# Reworking a Nanobody Interface on the Bacterial Ribonuclease VapC

The target is the bacterial ribonuclease VapC, the toxin half of a toxin–antitoxin pair. The binder is a nanobody, a single antibody domain that reaches its target mainly through three loops, CDR1, CDR2 and CDR3.

Target sequence (VapC): MKAYVLDTNVFVAAFRSDIGGSRQVLEAARARRFDLLLSVPLMLEYESVLTRPEHLAASRASKEDVSAVLDELASVGKRVELMIRTRPRLPDPNDWMVLETAINGRADAIVTFNDRDFRPVATRFRCSVVRPGEVIRGLAEETE

Starting binder sequence (nanobody): EVQLVESGGGLVQAGGSLRLSCVASGITLSSPKLAWYRQPPGNERDWVATILLFVTTYADSVKGRFTVSRDNAKNTLYLQMNSLEPEDTATYYCWDNFNKIWGQGTLVTVSS

Here is the predicted structure of the unmutated complex.
């Protein structure tokens, strides 16, 4: 069973469109097709970003809709405790939460549309960086 | 042009089952939030069920009897209706929350 951490931009994309694989990745996580790794700080970041007025407007979702989706994913995800603090020097604090969750949870990959920012640091910890479409293609091959 | 077309309605005896389909044409169903509503004869349109990505919710009157689902590959929203009662008689509409579009409706009549 592969273990993945999702960058926040995967959630943003999933709420806006079914193009690009993000919704399929969330559906696969909910179906336990892979281990979704979560931490409390990362879940708070997901909620904070997804409930910004511009994101709610674009998705036509309510704050309650965001909470319902996140609660459902929390019910099937694997909780990672952030006991080892690597403190990677990344410009975006959101990227720290994603990376630290991946390192502490021993993720096989970080799933993101912003792979340039993660790849230099993640590879040092034997963590791949992939896009949602790559996850979906990999899952289809496993079920064959 | 985006259209939503419901099908699967008809006449059924109480206790029976029907499956409604809602098919989008023109584009994919892009809203994370899709719903079923119904309008009983002479009454206002009432909420029945919602699917938000993979989270489903139901009106109390249909809970346990109706199931909403979607098939992304077929661009289709479904409503499985079991243990139908005469009070379920209505025109059923699908709703795309993103595009703000109603379907044309499909009539379900449940006889006693």

Residues are numbered sequentially along each chain as shown. The structures and the binding outcomes described here were all computed from models of the complex; none was measured.

## The site

The nanobody sat on a surface built from target helices and the loops beside them. In CDR2, binder Leu53, Phe54 and Val55 covered a largely greasy patch that included target Phe15, Leu26, Ala68, Val69 and Leu73, with the charged residues Arg23, Glu27, Arg30 and Glu72 around it. In CDR1, binder Lys33 formed a salt bridge with target Asp65. In CDR3, binder Asn97 and Phe98 both held target Arg60, while binder Lys100 lay near that same arginine.

Each mutant below was built from the best design so far and compared with it.

## L29Y and V55Y

The first mutant carried two replacements. Binder Leu29, in CDR1, made only marginal contact with target Asp18. Binder Val55, in CDR2, packed against target Ala68, Val69 and Glu72. Together, the replacements were predicted to impair binding severely, and the starting design was kept. The model gave no trustworthy placement for either tyrosine, so no new contacts can be described. Tyrosine is much larger than valine and may have been too bulky at position 55, but the pair was never separated.

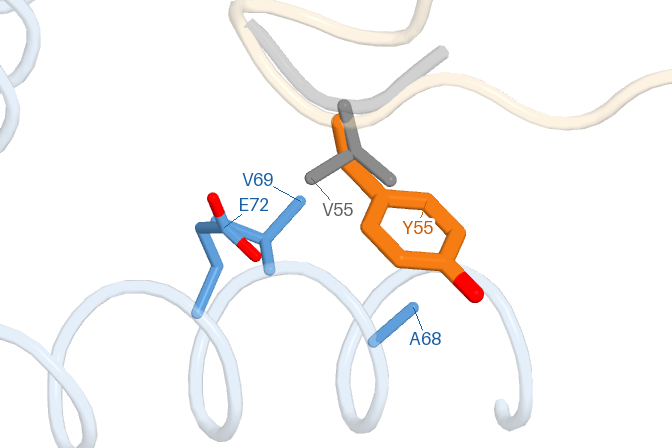
Close-up of V55Y, with the old side chain in gray, the new one in orange and target residues Ala68, Val69 and Glu72 in blue. Throughout, dashed lines are the polar contacts of just the one model drawn; the text counts only contacts that most of the models share.

## L52V

Binder Leu52, in CDR2, packed against target Asp65 and Val69. Replacing it with the shorter valine was predicted to improve binding, and L52V was carried forward. Val52 kept its contact with Asp65 but lost the one with Val69, while binder Phe98 gained contact with target Ser59. The smaller side chain may have let the surfaces settle together better, though the contacts alone do not prove it.

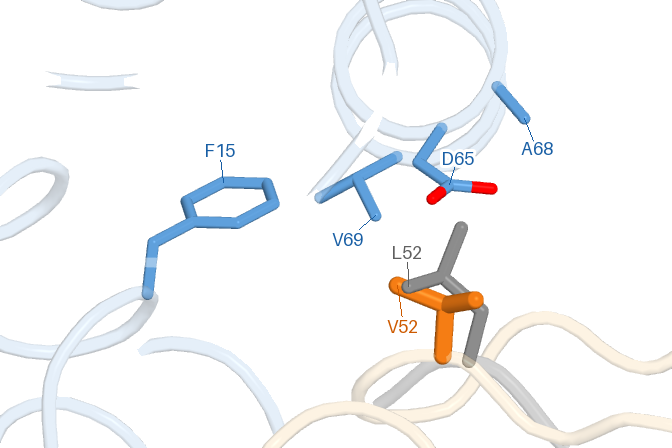
Close-up of L52V beside target residues Phe15, Asp65, Ala68 and Val69.

## S31F and P32F

Two neighbors in CDR1 were replaced together. Binder Ser31 barely reached target Arg23, and binder Pro32 packed against target Phe15. The double mutant was predicted to impair binding, so the best design so far stood. Phe31 still hardly met Arg23. Phe32 kept Phe15 and added target Ala61 and Asp65, but binder Leu53 lost its contact with Phe15, and binder Arg70 no longer lay close to Arg23. These mixed changes do not explain the result, nor do they show which phenylalanine was responsible.

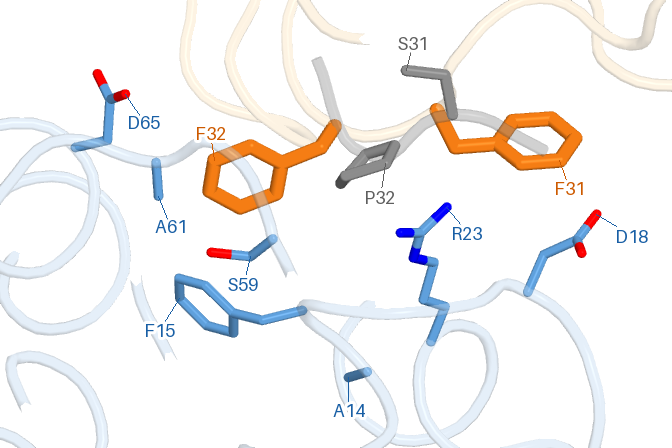
Close-up of S31F and P32F near target residues Phe15, Arg23, Ala61 and Asp65.

## L53Q

Binder Leu53, in CDR2, packed against target Phe15, Arg23 and Val69. Its replacement by glutamine was predicted to destabilize the complex greatly, and it was dropped. No reliable pose emerged. The likely reason is polarity: glutamine is similar in size to leucine but offers an amide where a greasy side chain had met Phe15 and Val69.

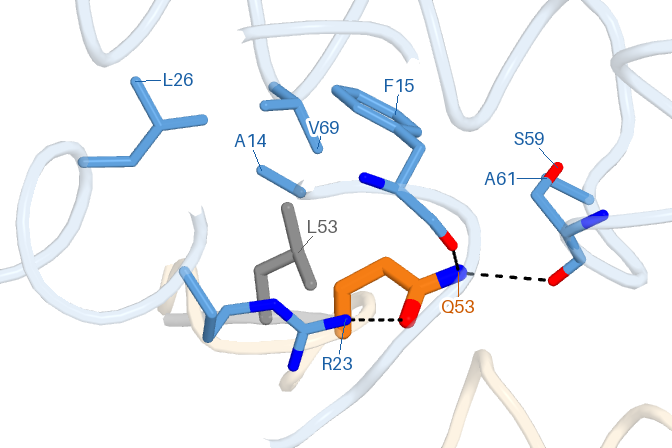
Close-up of L53Q with target residues Phe15, Arg23 and Val69.

## P32E and K100D

This mutant changed both ends of the interface. Binder Pro32 packed against target Phe15, and binder Lys100, in CDR3, packed against target Arg60 despite their like charges. The pair of acids was predicted to impair binding severely, and neither was kept. The complex could not be modeled with confidence. A charged glutamate facing Phe15 is a plausible cost, but the effect of K100D cannot be told apart from it.

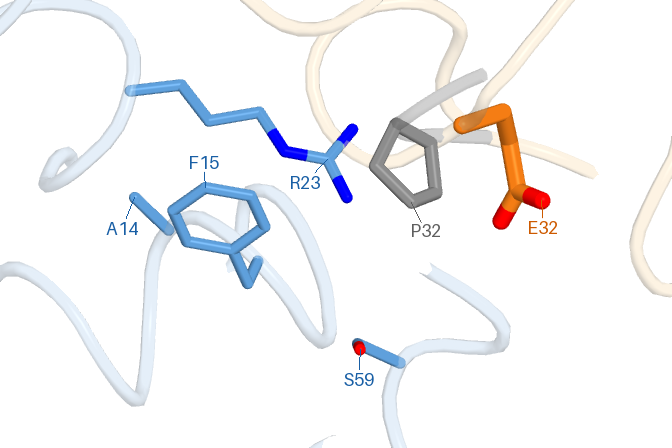
Close-up of P32E, laid onto the earlier design's pose near target residues Ala14, Phe15, Arg23 and Ser59.

## N97D

Binder Asn97, in CDR3, used its side chain to hydrogen-bond to the backbone of target Arg60. Replacement by aspartate was predicted to impair binding, and Asn97 was retained. Asp97 made only slight contact with Arg60, and binder Lys33 lost its packing against target Asp65. The missing hydrogen bond probably mattered, and the acid's opposite charge to Arg60 did not make up for it.

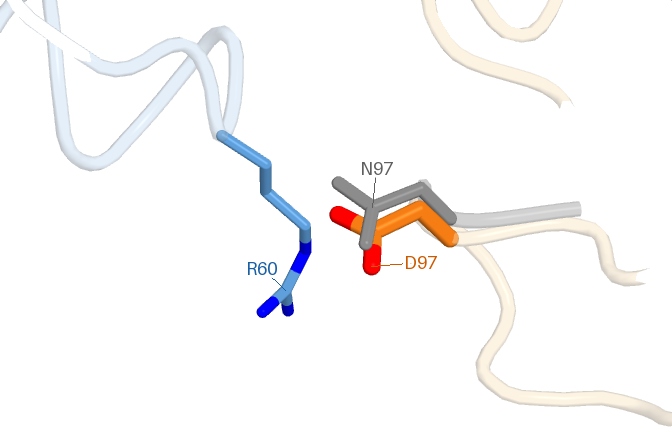
Close-up of N97D beside target Arg60.

## L53V and F54W

Two adjacent CDR2 residues were replaced. Binder Leu53 packed against target Phe15, Arg23 and Val69; binder Phe54 covered target Leu26, Glu27, Arg30, Val69, Glu72 and Leu73. The combination was predicted to destabilize the complex greatly, leaving the best design so far unchanged. The modeled pose was too uncertain to read contacts from. One side chain had shrunk and the other had grown, which may have upset the fit, but the two effects remain entangled.

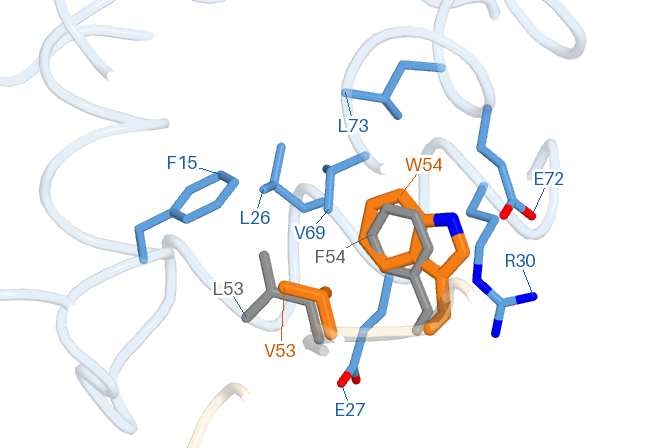
Close-up of L53V and F54W among target residues Phe15, Leu26, Val69 and Leu73.

## S30A

Binder Ser30, in CDR1, hydrogen-bonded to target Arg23 through its backbone. Replacement by alanine was predicted to leave binding essentially unchanged, and it was not adopted. Ala30 kept the backbone hydrogen bond and added packing against target Asp18. Since the bond did not depend on the serine side chain, losing the hydroxyl probably cost little.

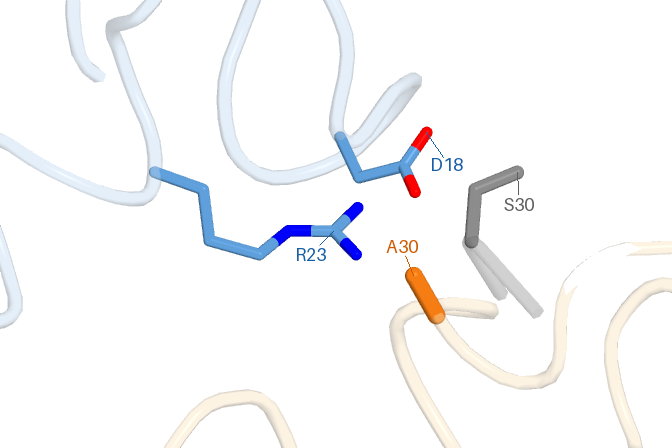
Close-up of S30A with target residues Asp18 and Arg23.

## L53T

Binder Leu53 was tested again, still against target Phe15, Arg23 and Val69. Threonine was predicted to impair binding severely, and Leu53 stayed. Once more the model offered no dependable pose. Threonine is smaller than leucine and carries a polar hydroxyl, so it probably served the greasy contacts poorly.

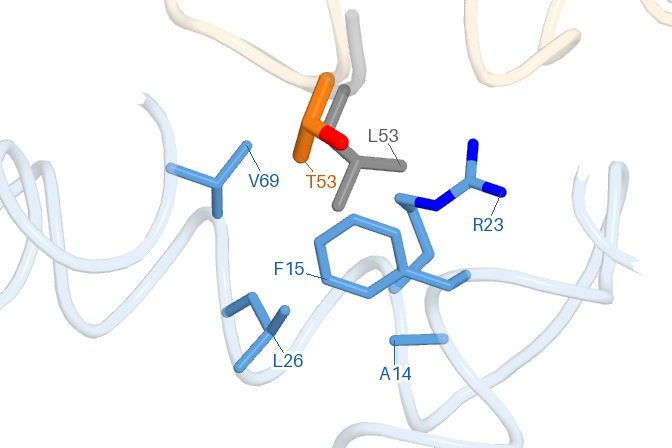
Close-up of L53T near target residues Ala14, Phe15, Arg23, Leu26 and Val69.

## K33L

Binder Lys33, in CDR1, packed against target Asp65 and formed a salt bridge with it. Replacement by leucine was predicted to destabilize the complex greatly, and it was rejected. The new side chain had no confident placement. Leucine carries no charge, so it could not have kept the salt bridge, which is the likeliest reason for the loss.

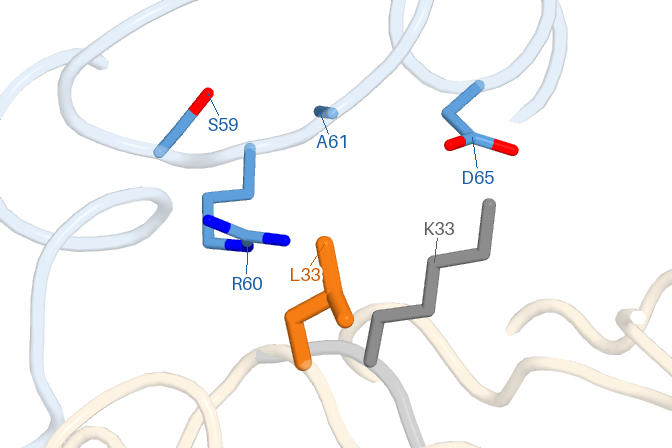
Close-up of K33L near target residues Ser59, Arg60, Ala61 and Asp65.

## K100Q

Binder Lys100 packed against target Arg60, placing two positive charges close together. Replacement by glutamine was predicted to improve binding by a large margin, and K100Q joined L52V in the best design so far. Gln100 still packed against Arg60. Relief from the repulsion between like charges, with the contact itself preserved, is the probable reason.

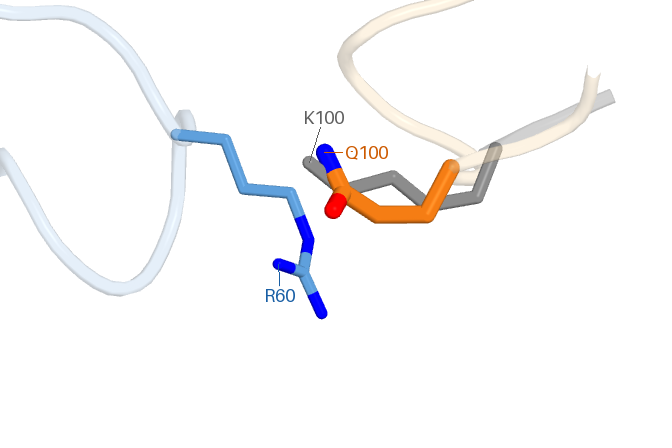
Close-up of K100Q beside target Arg60.

## N97G

Binder Asn97 still hydrogen-bonded through its side chain to the backbone of target Arg60. Glycine in its place was predicted to impair binding, so it was not carried forward. Gly97 barely met Arg60. Elsewhere, binder Phe98 gained packing against target Arg16, and binder Gln100 gained a hydrogen bond to Arg60. These gains apparently did not repay the loss of the asparagine side chain.

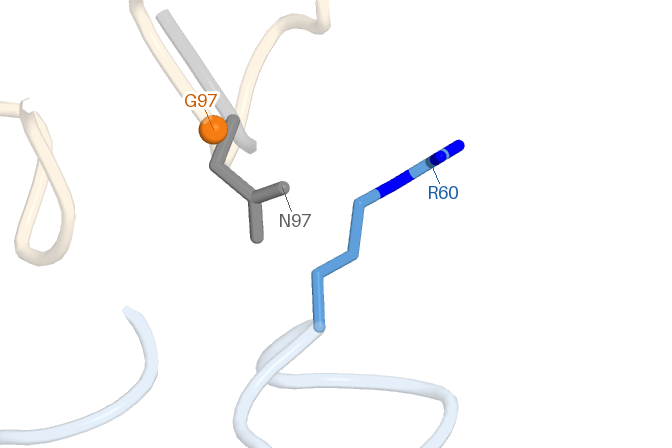
Close-up of N97G beside target Arg60.

## F54W

Here binder Phe54 was replaced alone; it packed against target Leu26, Glu27, Arg30, Val69, Glu72 and Leu73. The tryptophan was predicted to impair binding, and Phe54 was kept. Trp54 held on to most of that packing and exchanged its contact with Glu72 for a hydrogen bond, while binder Phe98 gained contact with target Arg16. The contacts do not account for the loss; the larger ring system may simply have fitted less well.

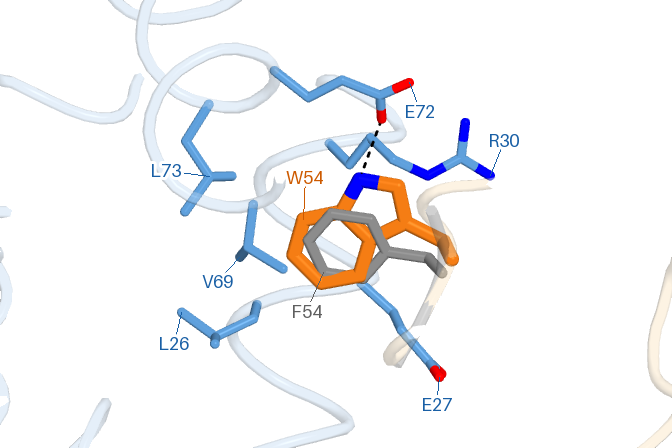
Close-up of F54W among target residues Leu26, Glu27, Arg30, Val69, Glu72 and Leu73.

## S30N

Binder Ser30 still reached target Arg23 through a backbone hydrogen bond. Asparagine was predicted to neither improve nor impair binding noticeably, and the best design so far remained as it was. Asn30 kept the same backbone bond and gained nothing listed, which fits a position where the side chain had little role.

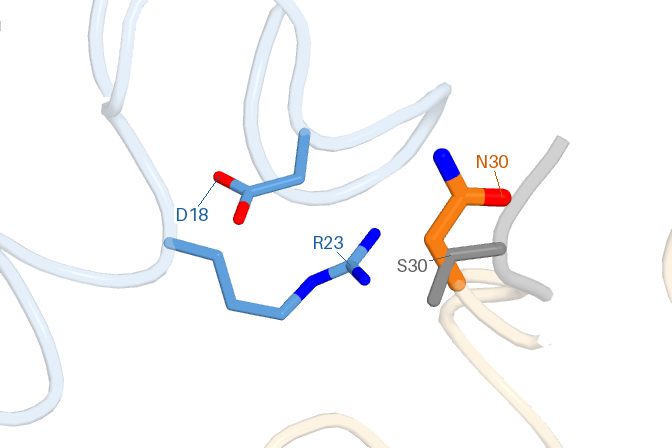
Close-up of S30N with target residues Asp18 and Arg23.

## P32F

Binder Pro32 packed against target Phe15, and this time it was replaced without any change at Ser31. Binding was predicted to stay about the same, so proline was kept. Phe32 retained Phe15 and added target Ala61 and Val69. In exchange, binder Leu53 lost Phe15, and binder Arg70 moved out of range of Arg23. Gains and losses may have roughly cancelled. The poorer result of the earlier double mutant may therefore owe something to S31F, although that mutant was built on a different background.

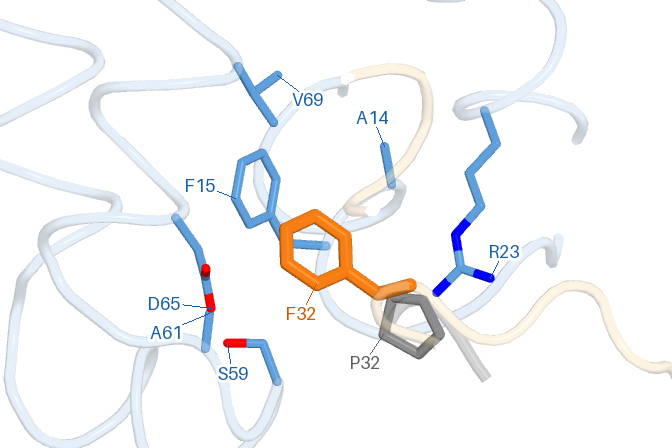
Close-up of P32F near target residues Phe15, Ala61, Asp65 and Val69.

## S30T and L53I

Two replacements were made together. Binder Ser30 had its backbone hydrogen bond to target Arg23, and binder Leu53 packed against target Ala14, Phe15, Arg23 and Val69. The pair was predicted to stabilize the complex, and both replacements were carried forward. Thr30 hydrogen-bonded to target Ser17 instead of Arg23, and Ile53 kept all of its predecessor's contacts while adding Leu26. Binder Pro32 also gained Ala14 and Arg16, and binder Arg70 packed against Arg23, although binder Val55 lost Glu72. Isoleucine preserved the greasy character of position 53, but the benefit cannot be divided between the two replacements.

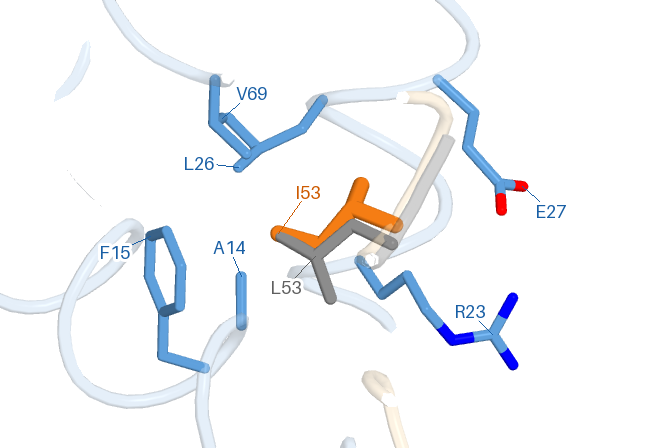
Close-up of L53I with target residues Ala14, Phe15, Arg23, Leu26 and Val69.

## F54W on the new background

Binder Phe54 still covered target Leu26, Glu27, Arg30, Val69, Glu72 and Leu73. Tryptophan was now predicted to impair binding severely, and it was again set aside. Trp54 kept every one of those contacts and added a hydrogen bond to Glu72, while binder Thr30 gained a backbone hydrogen bond to Arg23. However, binder Pro32 lost Ala14, and binder Ile53 lost Ala14 and Leu26. The bulkier side chain may have disturbed its neighbors.

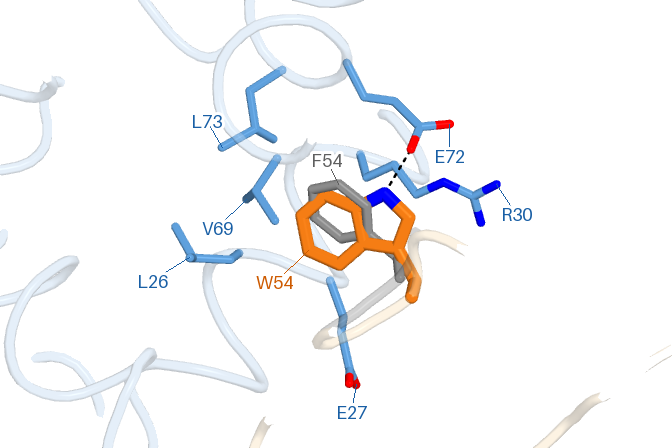
Close-up of F54W among target residues Leu26, Glu27, Arg30, Val69, Glu72 and Leu73.

## F54W and F98V

The last mutant paired F54W with a replacement in CDR3. Binder Phe54 had the contacts just described; binder Phe98 packed against target Arg16, Ser17 and Ser59 and hydrogen-bonded to Arg60 through its backbone. The pair was predicted to destabilize the complex greatly, and neither replacement was kept. Trp54 again held its packing and bonded to Glu72, but Val98 only grazed Ser17, Ser59 and Arg60. Binder Lys33 left Asp65 for Arg60, giving up its salt bridge, and Ile53 lost Ala14. Valine's smaller size probably explains the weaker contact at 98, but F54W was already costly alone, so the share due to F98V is unknown.

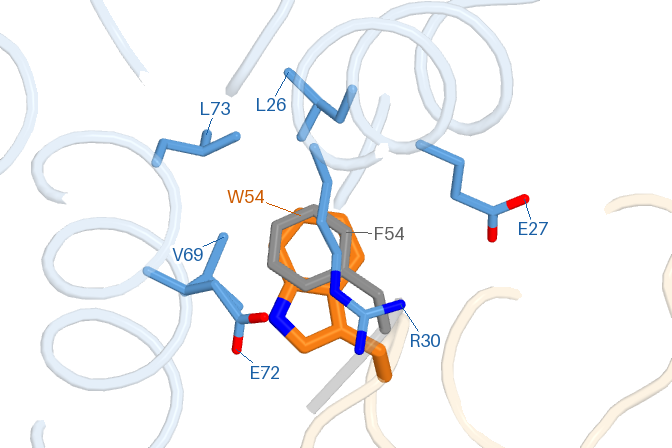
Close-up of F54W from the double mutant, with target residues Leu26, Glu27, Arg30, Val69, Glu72 and Leu73.

## The best design

The best design overall combined S30T, L52V, L53I and K100Q, and was predicted to bind far better than the starting nanobody.

Final binder sequence: EVQLVESGGGLVQAGGSLRLSCVASGITLTSPKLAWYRQPPGNERDWVATIVIFVTTYADSVKGRFTVSRDNAKNTLYLQMNSLEPEDTATYYCWDNFNQIWGQGTLVTVSS

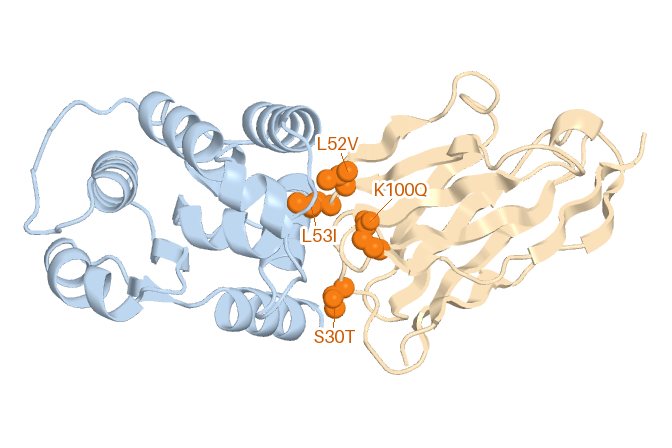
The whole final complex, with the target in pale blue, the binder in pale orange and the side chains that differ from the start as orange spheres.

## What this target wants from a binder

The predictions favor a greasy CDR2 center. Position 53, facing target Phe15 and Val69, calls for a large hydrophobic side chain: leucine served and isoleucine was accepted, whereas glutamine and threonine were strongly disfavored. Valine there was tried only alongside F54W, so its own effect is open. Position 54 favors phenylalanine over tryptophan, even when tryptophan gains a hydrogen bond to Glu72. Valine suited position 52 better than leucine. At 55, valine is the safe choice, though tyrosine was tested only in a pair.

Around that center, charge and polarity need to match the target. Position 33 wants lysine, to pair with target Asp65. Position 97 wants asparagine, whose side chain holds the backbone of target Arg60; neither aspartate nor glycine replaced it. Position 100 favors neutral glutamine over lysine beside Arg60, while aspartate remains unresolved. Phe98 is best kept, though the evidence comes from a double mutant.

CDR1 is more forgiving at position 30, where alanine and asparagine changed little and threonine came with an improvement shared with L53I. At position 32, proline and phenylalanine were about equal, and glutamate was never tested alone. The things to avoid are polar side chains at 53, extra bulk at 54, the loss of lysine at 33, and a positive charge at 100 facing Arg60.